A glutamate on a helix, right beside a hydrophobic patch, is the landmark of this site on the nucleotidyltransferase domain-containing protein from a Chloroflexota bacterium. The binder is a 112-residue nanobody, numbered sequentially along its chain rather than by an antibody scheme. Nothing here is measured: the structures and the effects on binding are all computed.

Target: MPMMFRFAEQRRKLLEEEFLRIAGEMRTLGAIRFWAAGDLAADRVGPDSDLDLVVVHETDAPFRHRSDFFTSHLRPTVGVRFTVYTPRELEEFEETDLFLRHSLRLSTPVEV

Starting nanobody: EVQLVESGGGLVQAGGSLRLSCVASGITLSNNIMAWYRQPPGNERDWVATIWRGASLYADSVKGRFTVSRDNAKNTLYLQMNSLEPEDTATYYCWDYASKIWGQGTLVTVSS

Computed backbone of the complex, before any changes:
Amino acid sequence: MPMMFRFAEQRRKLLEEEFLRIAGEMRTLGAIRFWAAGDLAADRVGPDSDLDLVVVHETDAPFRHRSDFFTSHLRPTVGVRFTVYTPRELEEFEETDLFLRHSLRLSTPVEV
Amino acid sequence: EVQLVESGGGLVQAGGSLRLSCVASGITLSNNIMAWYRQPPGNERDWVATIWRGASLYADSVKGRFTVSRDNAKNTLYLQMNSLEPEDTATYYCWDYASKIWGQGTLVTVSS
């Protein structure tokens, strides 16, 4: 019974490994660019931290439904939040979206 | 400017070991997703291993035999190759996902 077995360092490794696994699939899924955000990017992983990813992807889907595509295809093994922007939205919001700006300060985007 | 220089290739007998190095300039390795690829003679470039922070992933064909690592003080990425087989014969490249920069490659030849 692994309750409280996970330590912050152990959690960090799980998130990093899942990030790398997901990164290996991004070209097949049509992502243009992606990077880590949240606790992993800020180097503040705790026992309950989830993986936060920002993805740039061409899509007609409404913003709140875009993550379903990635979740259903990738079947993450940890909690994962996908925040998906189109290229146009990235250009539009880069200056004003505090989450987006902060994530880019902490992470170098991967170009797919 | 980002520059990657591979070295350590050579001729080795099957069952032997070799360590490849990739010296980076213009980037800090610990912040970037880095990978090793290889191109067997007459074939496409194949993914070998990826490293980011404390996590690494391996192609199935090299799991348990190859280990990717880095030395931040030397800004150098390593690939330790053990139990080499003739099918490991290839030119090995390091790759920086952020800048999409390849090194020049280093040739590994494994003889039976």
């Amino acid at each position: 019974m692994p309750m409280m077995f996970r330590f912050a360092e152990q959690r960090r490794k799980l998130l990093e490994e899942e990030f790398l696994r997901i990164a290996g699939e991004m070209r097949t899924l049509g992502a243009i660019r992606f990077w880590a955000a949240g606790d992993l990017a800020a180097d503040r992983v705790g026992p309950d931290s989830d993986l936060d990813l920002v993805v740039v992807h061409e899509t007609d889907a409404p913003f709140r439904h875009r993550s379903d595509f990635f979740t259903s295809h990738l079947r993450p093994t940890v909690g994962v939040r996908f925040t998906v922007y189109t290229p146009r939205e990235l250009e539009e919001f880069e200056e004003t979206d505090l989450f987006l700006r902060h994530s880019l300060r902490l992470s170098t985007p991967v170009e797919v | 400017e980002v520059q990657l220089v591979e070295s350590g290739g050579g001729l080795v007998q099957a069952g032997g070991s070799l360590r490849l190095s990739c010296v980076a300039s213009g980037i800090t390795l610990s912040n970037n997703i880095m990978a090793w690829y290889r191109q067997p003679p007459g074939n496409e470039r194949d993914w070998v291993a990826t490293i980011w922070r404390g996590a690494s992933l391996y192609a199935d064909s090299v799991k348990g035999r190859f280990t990717v690592s880095r030395d931040n003080a030397k800004n150098t990425l390593y690939l330790q190759m053990n139990s080499l087989e003739p099918e490991d014969t290839a030119t090995y490249y390091c790759w920086d996902y952020a800048s999409k920069i390849w090194g020049q490659g280093t040739l590994v030849t494994v003889s039976s």

That glutamate is Glu16. The nanobody's CDR2 loop gathers around it, with binder Trp52 also reaching target Phe19, Leu20 and Leu40. CDR3 lies along the target loop from Thr108 to Val112, and Ile33 in CDR1 touches both regions. Each design below mutates the best one so far, called the baseline.

## Design 1: Leu57Lys

Leu57Lys in CDR2 is expected to improve binding. Leucine rests against target Leu20 and Arg21, whereas lysine keeps only Leu20, which binder Ala55 now reaches too. Lysine's long hydrocarbon stem may supply the packing while its charged tip stays in water. The mutation is carried forward.

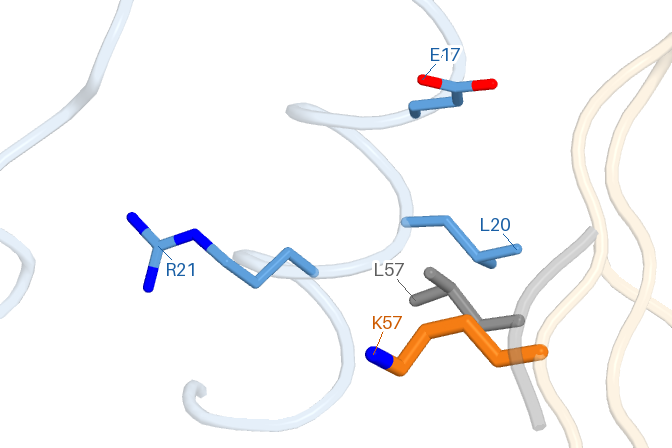
Leu57Lys with the old side chain in gray, the new one in orange, and target Glu17, Leu20 and Arg21 in blue. The close-ups each come from a single predicted structure, whose polar contacts are dashed; a bond that most other predictions lack is treated as absent in the text.

## Design 2: Asn32Ser and Lys57His

With Asn32Ser and Lys57His in place, predicted binding is worse. In the baseline, CDR1's Asn32 grazes target Thr108 and Lys57 leans on target Leu20. Histidine may be a poor substitute for a flexible stem, but the variant cannot be placed reliably enough to tell.

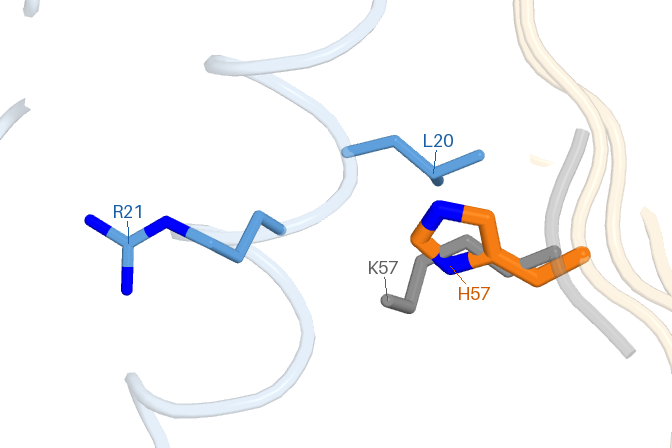
Lys57His beside target Leu20 and Arg21.

## Design 3: Gly54Trp and Ser56Thr

The Gly54Trp and Ser56Thr variant is modelled to bind less tightly than the baseline. Gly54's backbone hydrogen bonds to target Lys13 and Glu16, while Ser56 only brushes target Leu20. Tryptophan could crowd this close approach to the helix, though the new arrangement is uncertain.

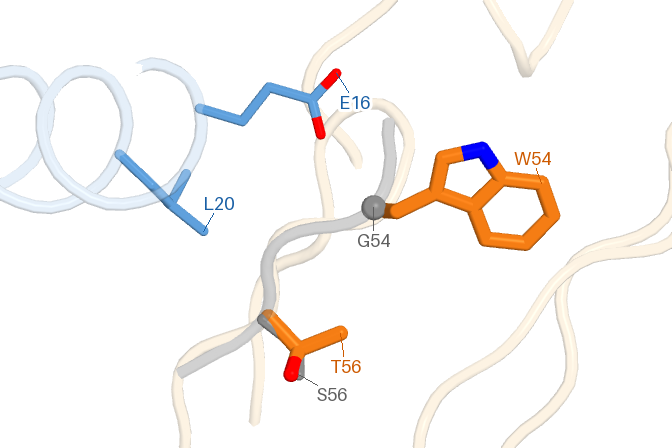
Gly54Trp and Ser56Thr near target Glu16 and Leu20.

## Design 4: Gly54Ser and Ala98Ser

Gly54Ser with Ala98Ser gives a stronger predicted binder. Ser54 loses the backbone bond to target Lys13, keeps the one to Glu16, and also bonds to Glu16 through its hydroxyl. In CDR3, Ser98 turns alanine's glancing contacts into a hydrogen bond with the backbone of target Pro109. Either small polar side chain could be helping, and both join the baseline.

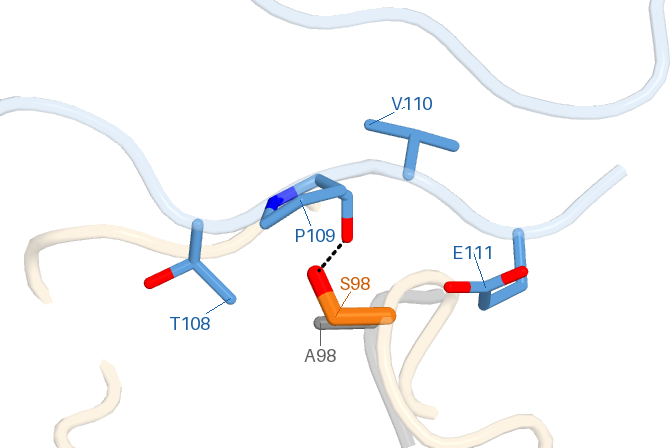
Ala98Ser alongside target Thr108, Pro109, Val110 and Glu111.

## Design 5: Ser54Val and Tyr97Ile

With Ser54Val and Tyr97Ile, the nanobody's hold is expected to loosen sharply. Valine lacks the hydroxyl that bonds to target Glu16. Tyr97 normally covers target Val110 and pairs backbone to backbone with Glu111, and branched isoleucine may fit there less well. No dependable complex emerges to show what fails.

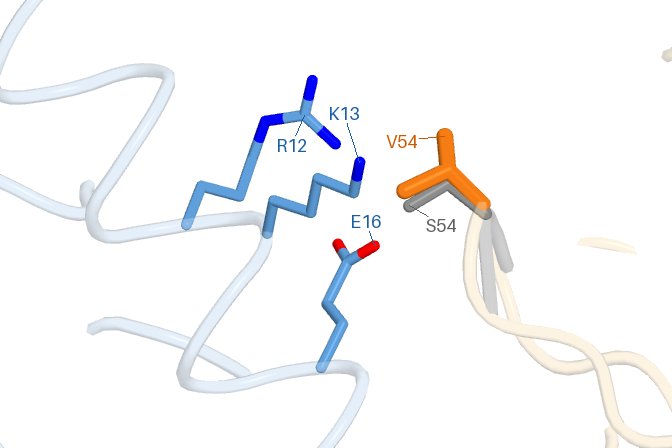
Ser54Val near target Arg12, Lys13 and Glu16.

## Design 6: Arg53Lys and Ser56Phe

The computed effect of Arg53Lys and Ser56Phe, both in CDR2, is to weaken binding. Lysine still lies against target Glu16 but loses arginine's hydrogen bond to the backbone of target Leu40. Phe56, like serine, hardly reaches target Leu20, so position 53 is the likelier cause.

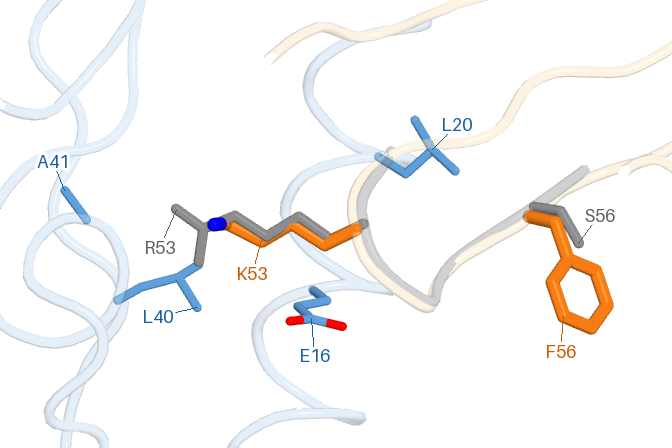
Arg53Lys and Ser56Phe with target Glu16, Leu20, Leu40 and Ala41.

## Design 7: Arg53Gly and Ser98Arg

Arg53Gly and Ser98Arg are expected to weaken binding greatly. Glycine deletes the side chain spanning target Glu16 and Leu40, while a long arginine replaces the serine bonded to target Pro109. Both ends of the interface may suffer, although the variant's position is unresolved.

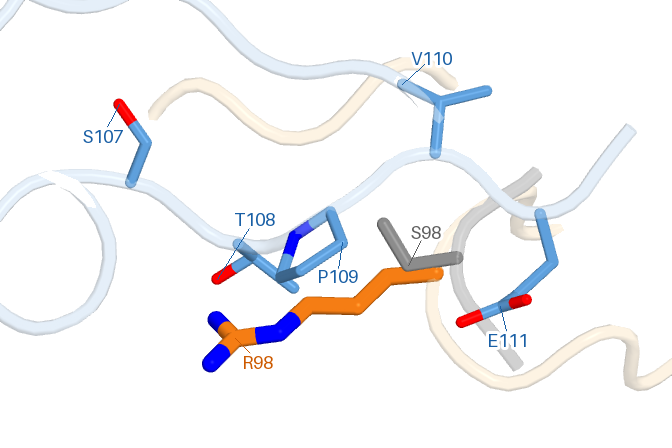
Ser98Arg, laid onto the earlier design's pose, beside target Ser107 through Glu111.

## Design 8: Ser54Thr and Ser98Leu

With Ser54Thr and Ser98Leu in place, predicted binding is far worse. Threonine preserves serine's hydrogen bonds to target Glu16. Leu98 gives up the bond to target Pro109 and settles against Thr108. That suggests hydrophobic bulk is a poor trade at 98, though threonine's extra methyl could also cost something.

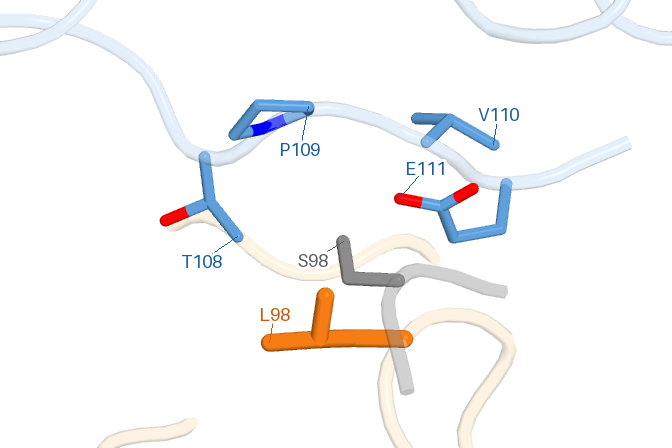
Ser98Leu alongside target Thr108 through Glu111.

## Design 9: Asn32His and Lys100Arg

The Asn32His and Lys100Arg variant is modelled to bind more tightly. His32 packs against target Thr108, which asparagine only skims. In CDR3, Arg100 stays against target Glu111, and its hydrogen bond goes to that residue's backbone, where lysine's goes to Val112's. The ring's broader surface or arginine's bonding geometry could be responsible. Both mutations are kept.

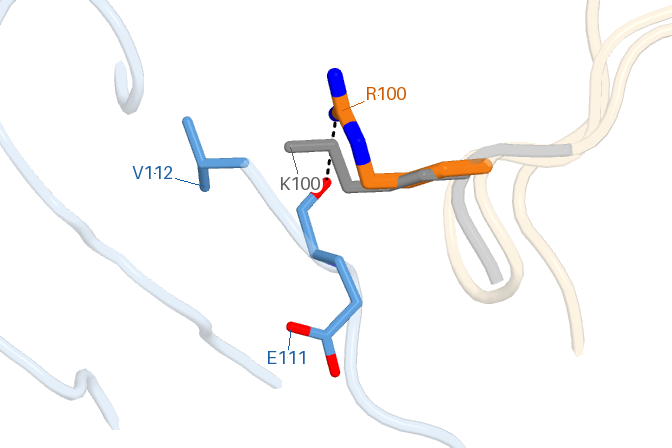
Lys100Arg next to target Glu111 and Val112.

## Design 10: Arg53Met and Lys57Phe

Arg53Met with Lys57Phe gives a much weaker predicted binder. In this baseline, Arg53 forms a salt bridge with target Glu16 as well as bonding to the Leu40 backbone, and methionine can reproduce neither. Phenylalanine puts a rigid ring where lysine meets target Leu20. Without a trustworthy structure, the lost polar contacts are only a plausible explanation.

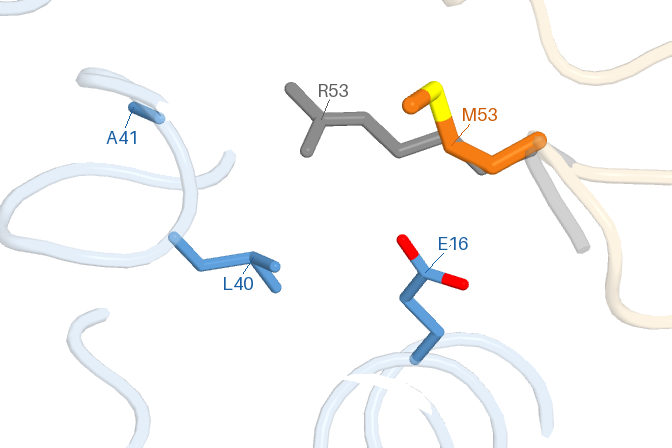
Arg53Met, laid onto the earlier design's pose, with target Glu16, Leu40 and Ala41.

## Design 11: Asn31Ser and Ala55Asn

With Asn31Ser and Ala55Asn, the hold is expected to loosen considerably. CDR1's Asn31 scarcely meets target Thr108, whereas Ala55 nestles among target Glu16, Glu17 and Leu20. A larger polar residue may not suit that niche, but the new contacts cannot be assigned with confidence.

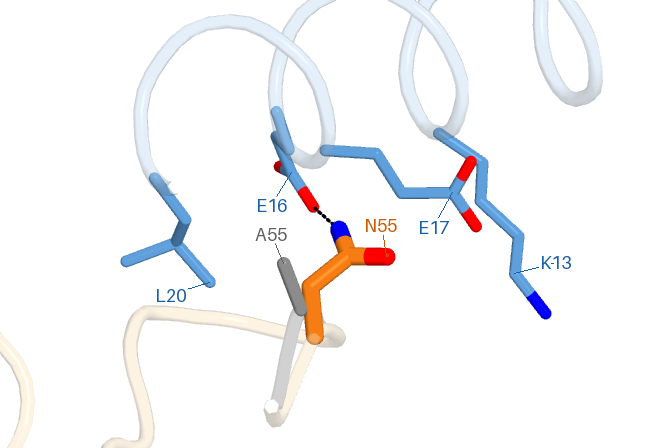
Ala55Asn with target Lys13, Glu16, Glu17 and Leu20.

## Design 12: Arg53Lys

On its own, Arg53Lys weakens computed binding. Lysine still touches target Glu16, but the salt bridge goes, along with the packing and hydrogen bond at target Leu40. Positive charge seems insufficient here, and arginine's longer reach and flat, multi-donor head probably matter.

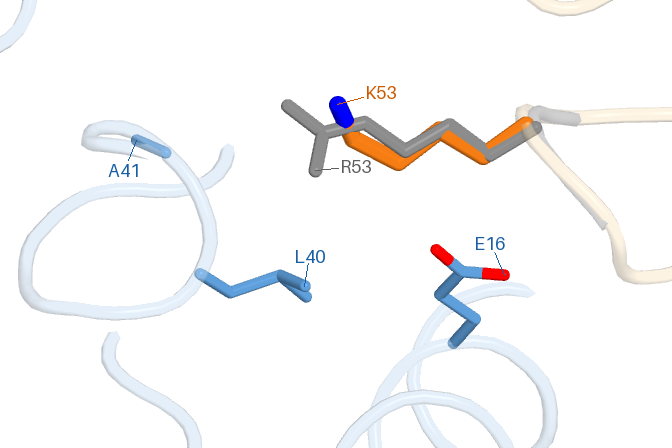
Arg53Lys with target Glu16, Leu40 and Ala41.

## Design 13: Ser54Lys

Ser54Lys is expected to weaken binding. The backbone bond to target Glu16 survives, but the side-chain bond disappears and no salt bridge replaces it. Binder Ile33 also loses touch with target Leu20. Lysine may be too long for this spot, however attractive its charge looks.

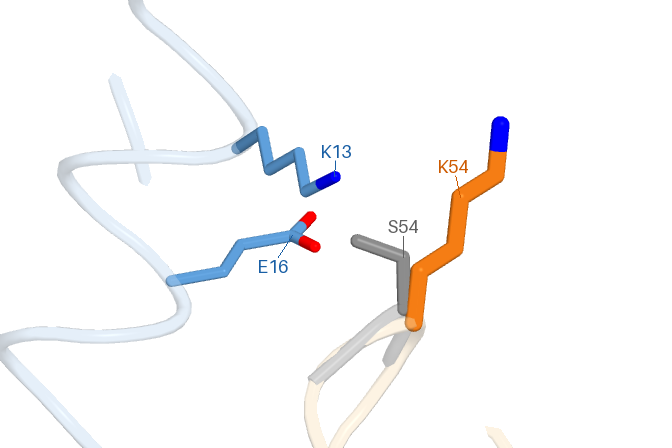
Ser54Lys near target Lys13 and Glu16.

## Design 14: Arg53Leu and Ser98Arg

With Arg53Leu and Ser98Arg in place, predicted binding is far worse. Leucine cannot make arginine's polar contacts with target Glu16 and Leu40, and position 98 again loses the serine bonded to target Pro109. Both losses could contribute, but no convincing bound arrangement is found.

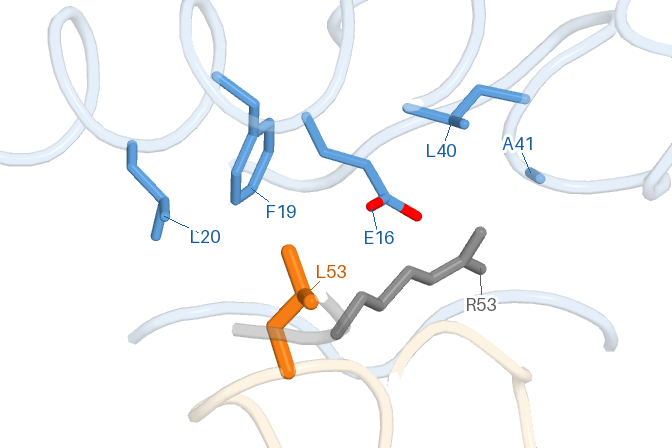
Arg53Leu with target Glu16, Phe19, Leu20 and Leu40.

## Design 15: Ser30Lys and Ile33Leu

The Ser30Lys and Ile33Leu variant is modelled to bind much more tightly. Position 30 in CDR1 has no stable target contact before or after. Ile33 touches target Phe19, Leu20 and Val110, while Leu33 keeps only Val110, and binder Thr50 regains a contact with target Leu20 lost in design 9. Leucine may let its neighbours settle better, but the contacts don't explain so large a gain. Both mutations enter the baseline.

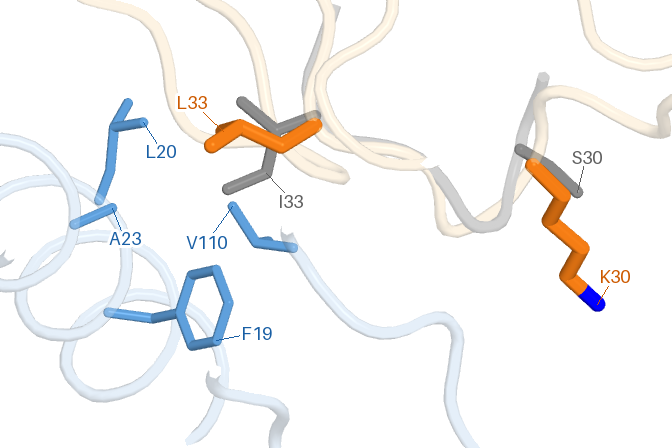
Ile33Leu and Ser30Lys with target Phe19, Leu20, Ala23 and Val110.

## Design 16: Leu33Phe

Leu33Phe gives a far weaker predicted binder. The ring keeps target Val110 and adds Leu20 and Ala23, while binder Thr50 comes away from Leu20. The extra bulk may disturb the surrounding fit, so touching more of the target need not help.

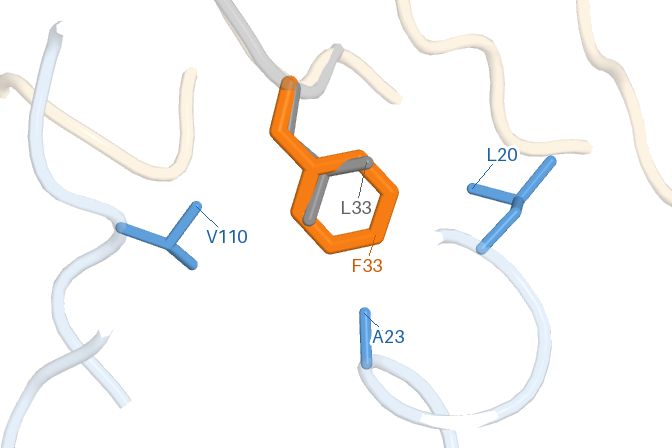
Leu33Phe with target Leu20, Ala23 and Val110.

## Design 17: Trp52Ile

With Trp52Ile, the hold is expected to loosen drastically. Tryptophan spans target Glu16, Phe19, Ala36 and Leu40. Isoleucine reaches only Phe19 and Leu20, and binder Ala55 loses its own contact with Leu20. This largely hydrophobic patch appears to need a broad ring to cover it.

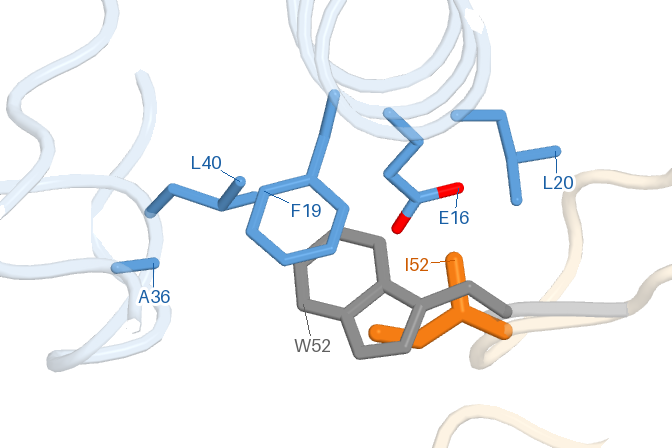
Trp52Ile among target Glu16, Phe19, Leu20, Ala36 and Leu40.

## Design 18: Ala55Tyr and Tyr97Phe

The computed effect of Ala55Tyr and Tyr97Phe is a large loss of binding. Phe97 retains tyrosine's contacts with target Val110 and Glu111. Tyr55 keeps alanine's packing and adds hydrogen bonds to target Glu16 and Glu17, but binder Thr50 and Arg53 stop packing against target Leu20 and Leu40, respectively. Bulk at 55 may shift CDR2, though the missing hydroxyl at 97 could matter too.

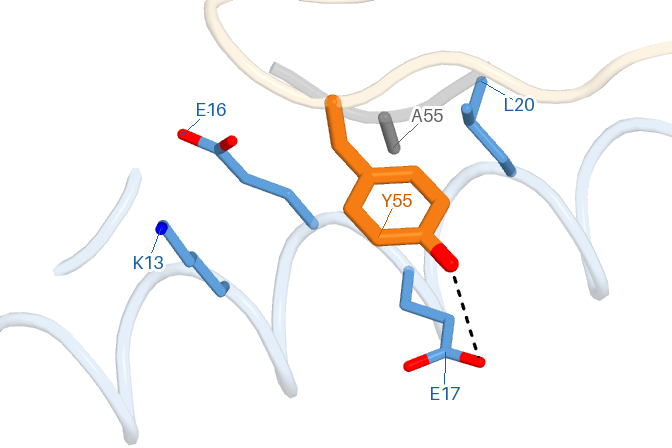
Ala55Tyr with target Lys13, Glu16, Glu17 and Leu20.

## Design 19: Asn31Gln and Ser54Asp

Asn31Gln and Ser54Asp are expected to leave binding about as it is. Asn31 brushes target Leu106 and Thr108, and glutamine brushes only Thr108. Asp54 keeps the backbone bond to target Glu16 but swaps the side-chain bond for a nearby like charge. The contacts don't explain why that is tolerated, though it suggests serine's hydroxyl is dispensable. The baseline stays.

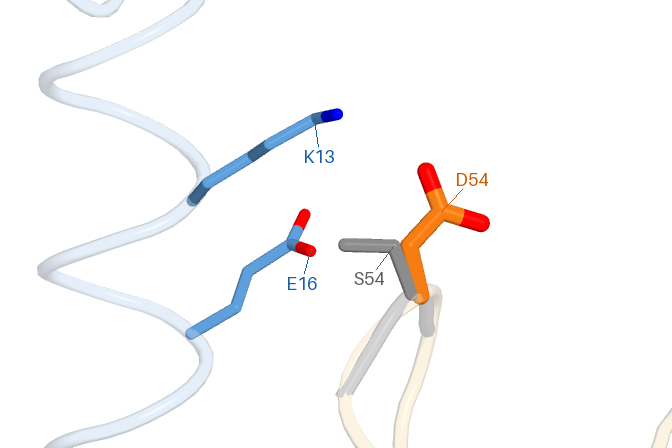
Ser54Asp near target Lys13 and Glu16.

## What this target wants

Design 15 is the best overall, with a confidently modelled interface and far better predicted binding than the start. It carries Ser30Lys, Asn32His, Ile33Leu, Gly54Ser, Leu57Lys, Ala98Ser and Lys100Arg.

Final nanobody: EVQLVESGGGLVQAGGSLRLSCVASGITLKNHLMAWYRQPPGNERDWVATIWRSASKYADSVKGRFTVSRDNAKNTLYLQMNSLEPEDTATYYCWDYSSRIWGQGTLVTVSS

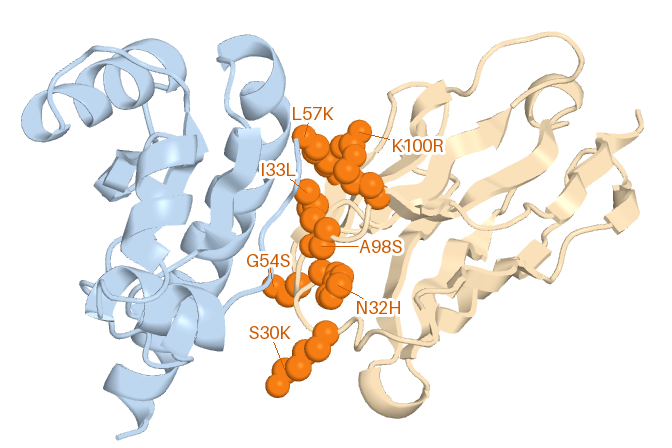
The final complex, with the target in pale blue, the binder in pale orange, and side chains that differ from the start as orange spheres.

The predictions favor a CDR2 anchored by Trp52 on the hydrophobic patch and Arg53 bonded to the backbone of target Leu40. In the final model, that arginine rests on target Glu16 and forms its salt bridge with Asp43. Compact residues appear to suit binder positions 54 and 55, close against the helix, and lysine is preferred to leucine at 57, over target Leu20.

Along the target loop, the favored arrangement puts binder His32 on Thr108, Leu33 and Tyr97 on Val110, and Arg100 on Glu111, with Tyr97 and Ser98 hydrogen bonding to the target backbone. Most of these preferences come from paired mutations, so individual credit is uncertain, as it is for Lys30.

The clearest things to avoid, by these predictions, are replacing Arg53 even with lysine, shrinking Trp52 to isoleucine, and putting phenylalanine at 33 or lysine at 54. Paired mutations also argue against larger side chains at 55 and 98, even when they add contacts.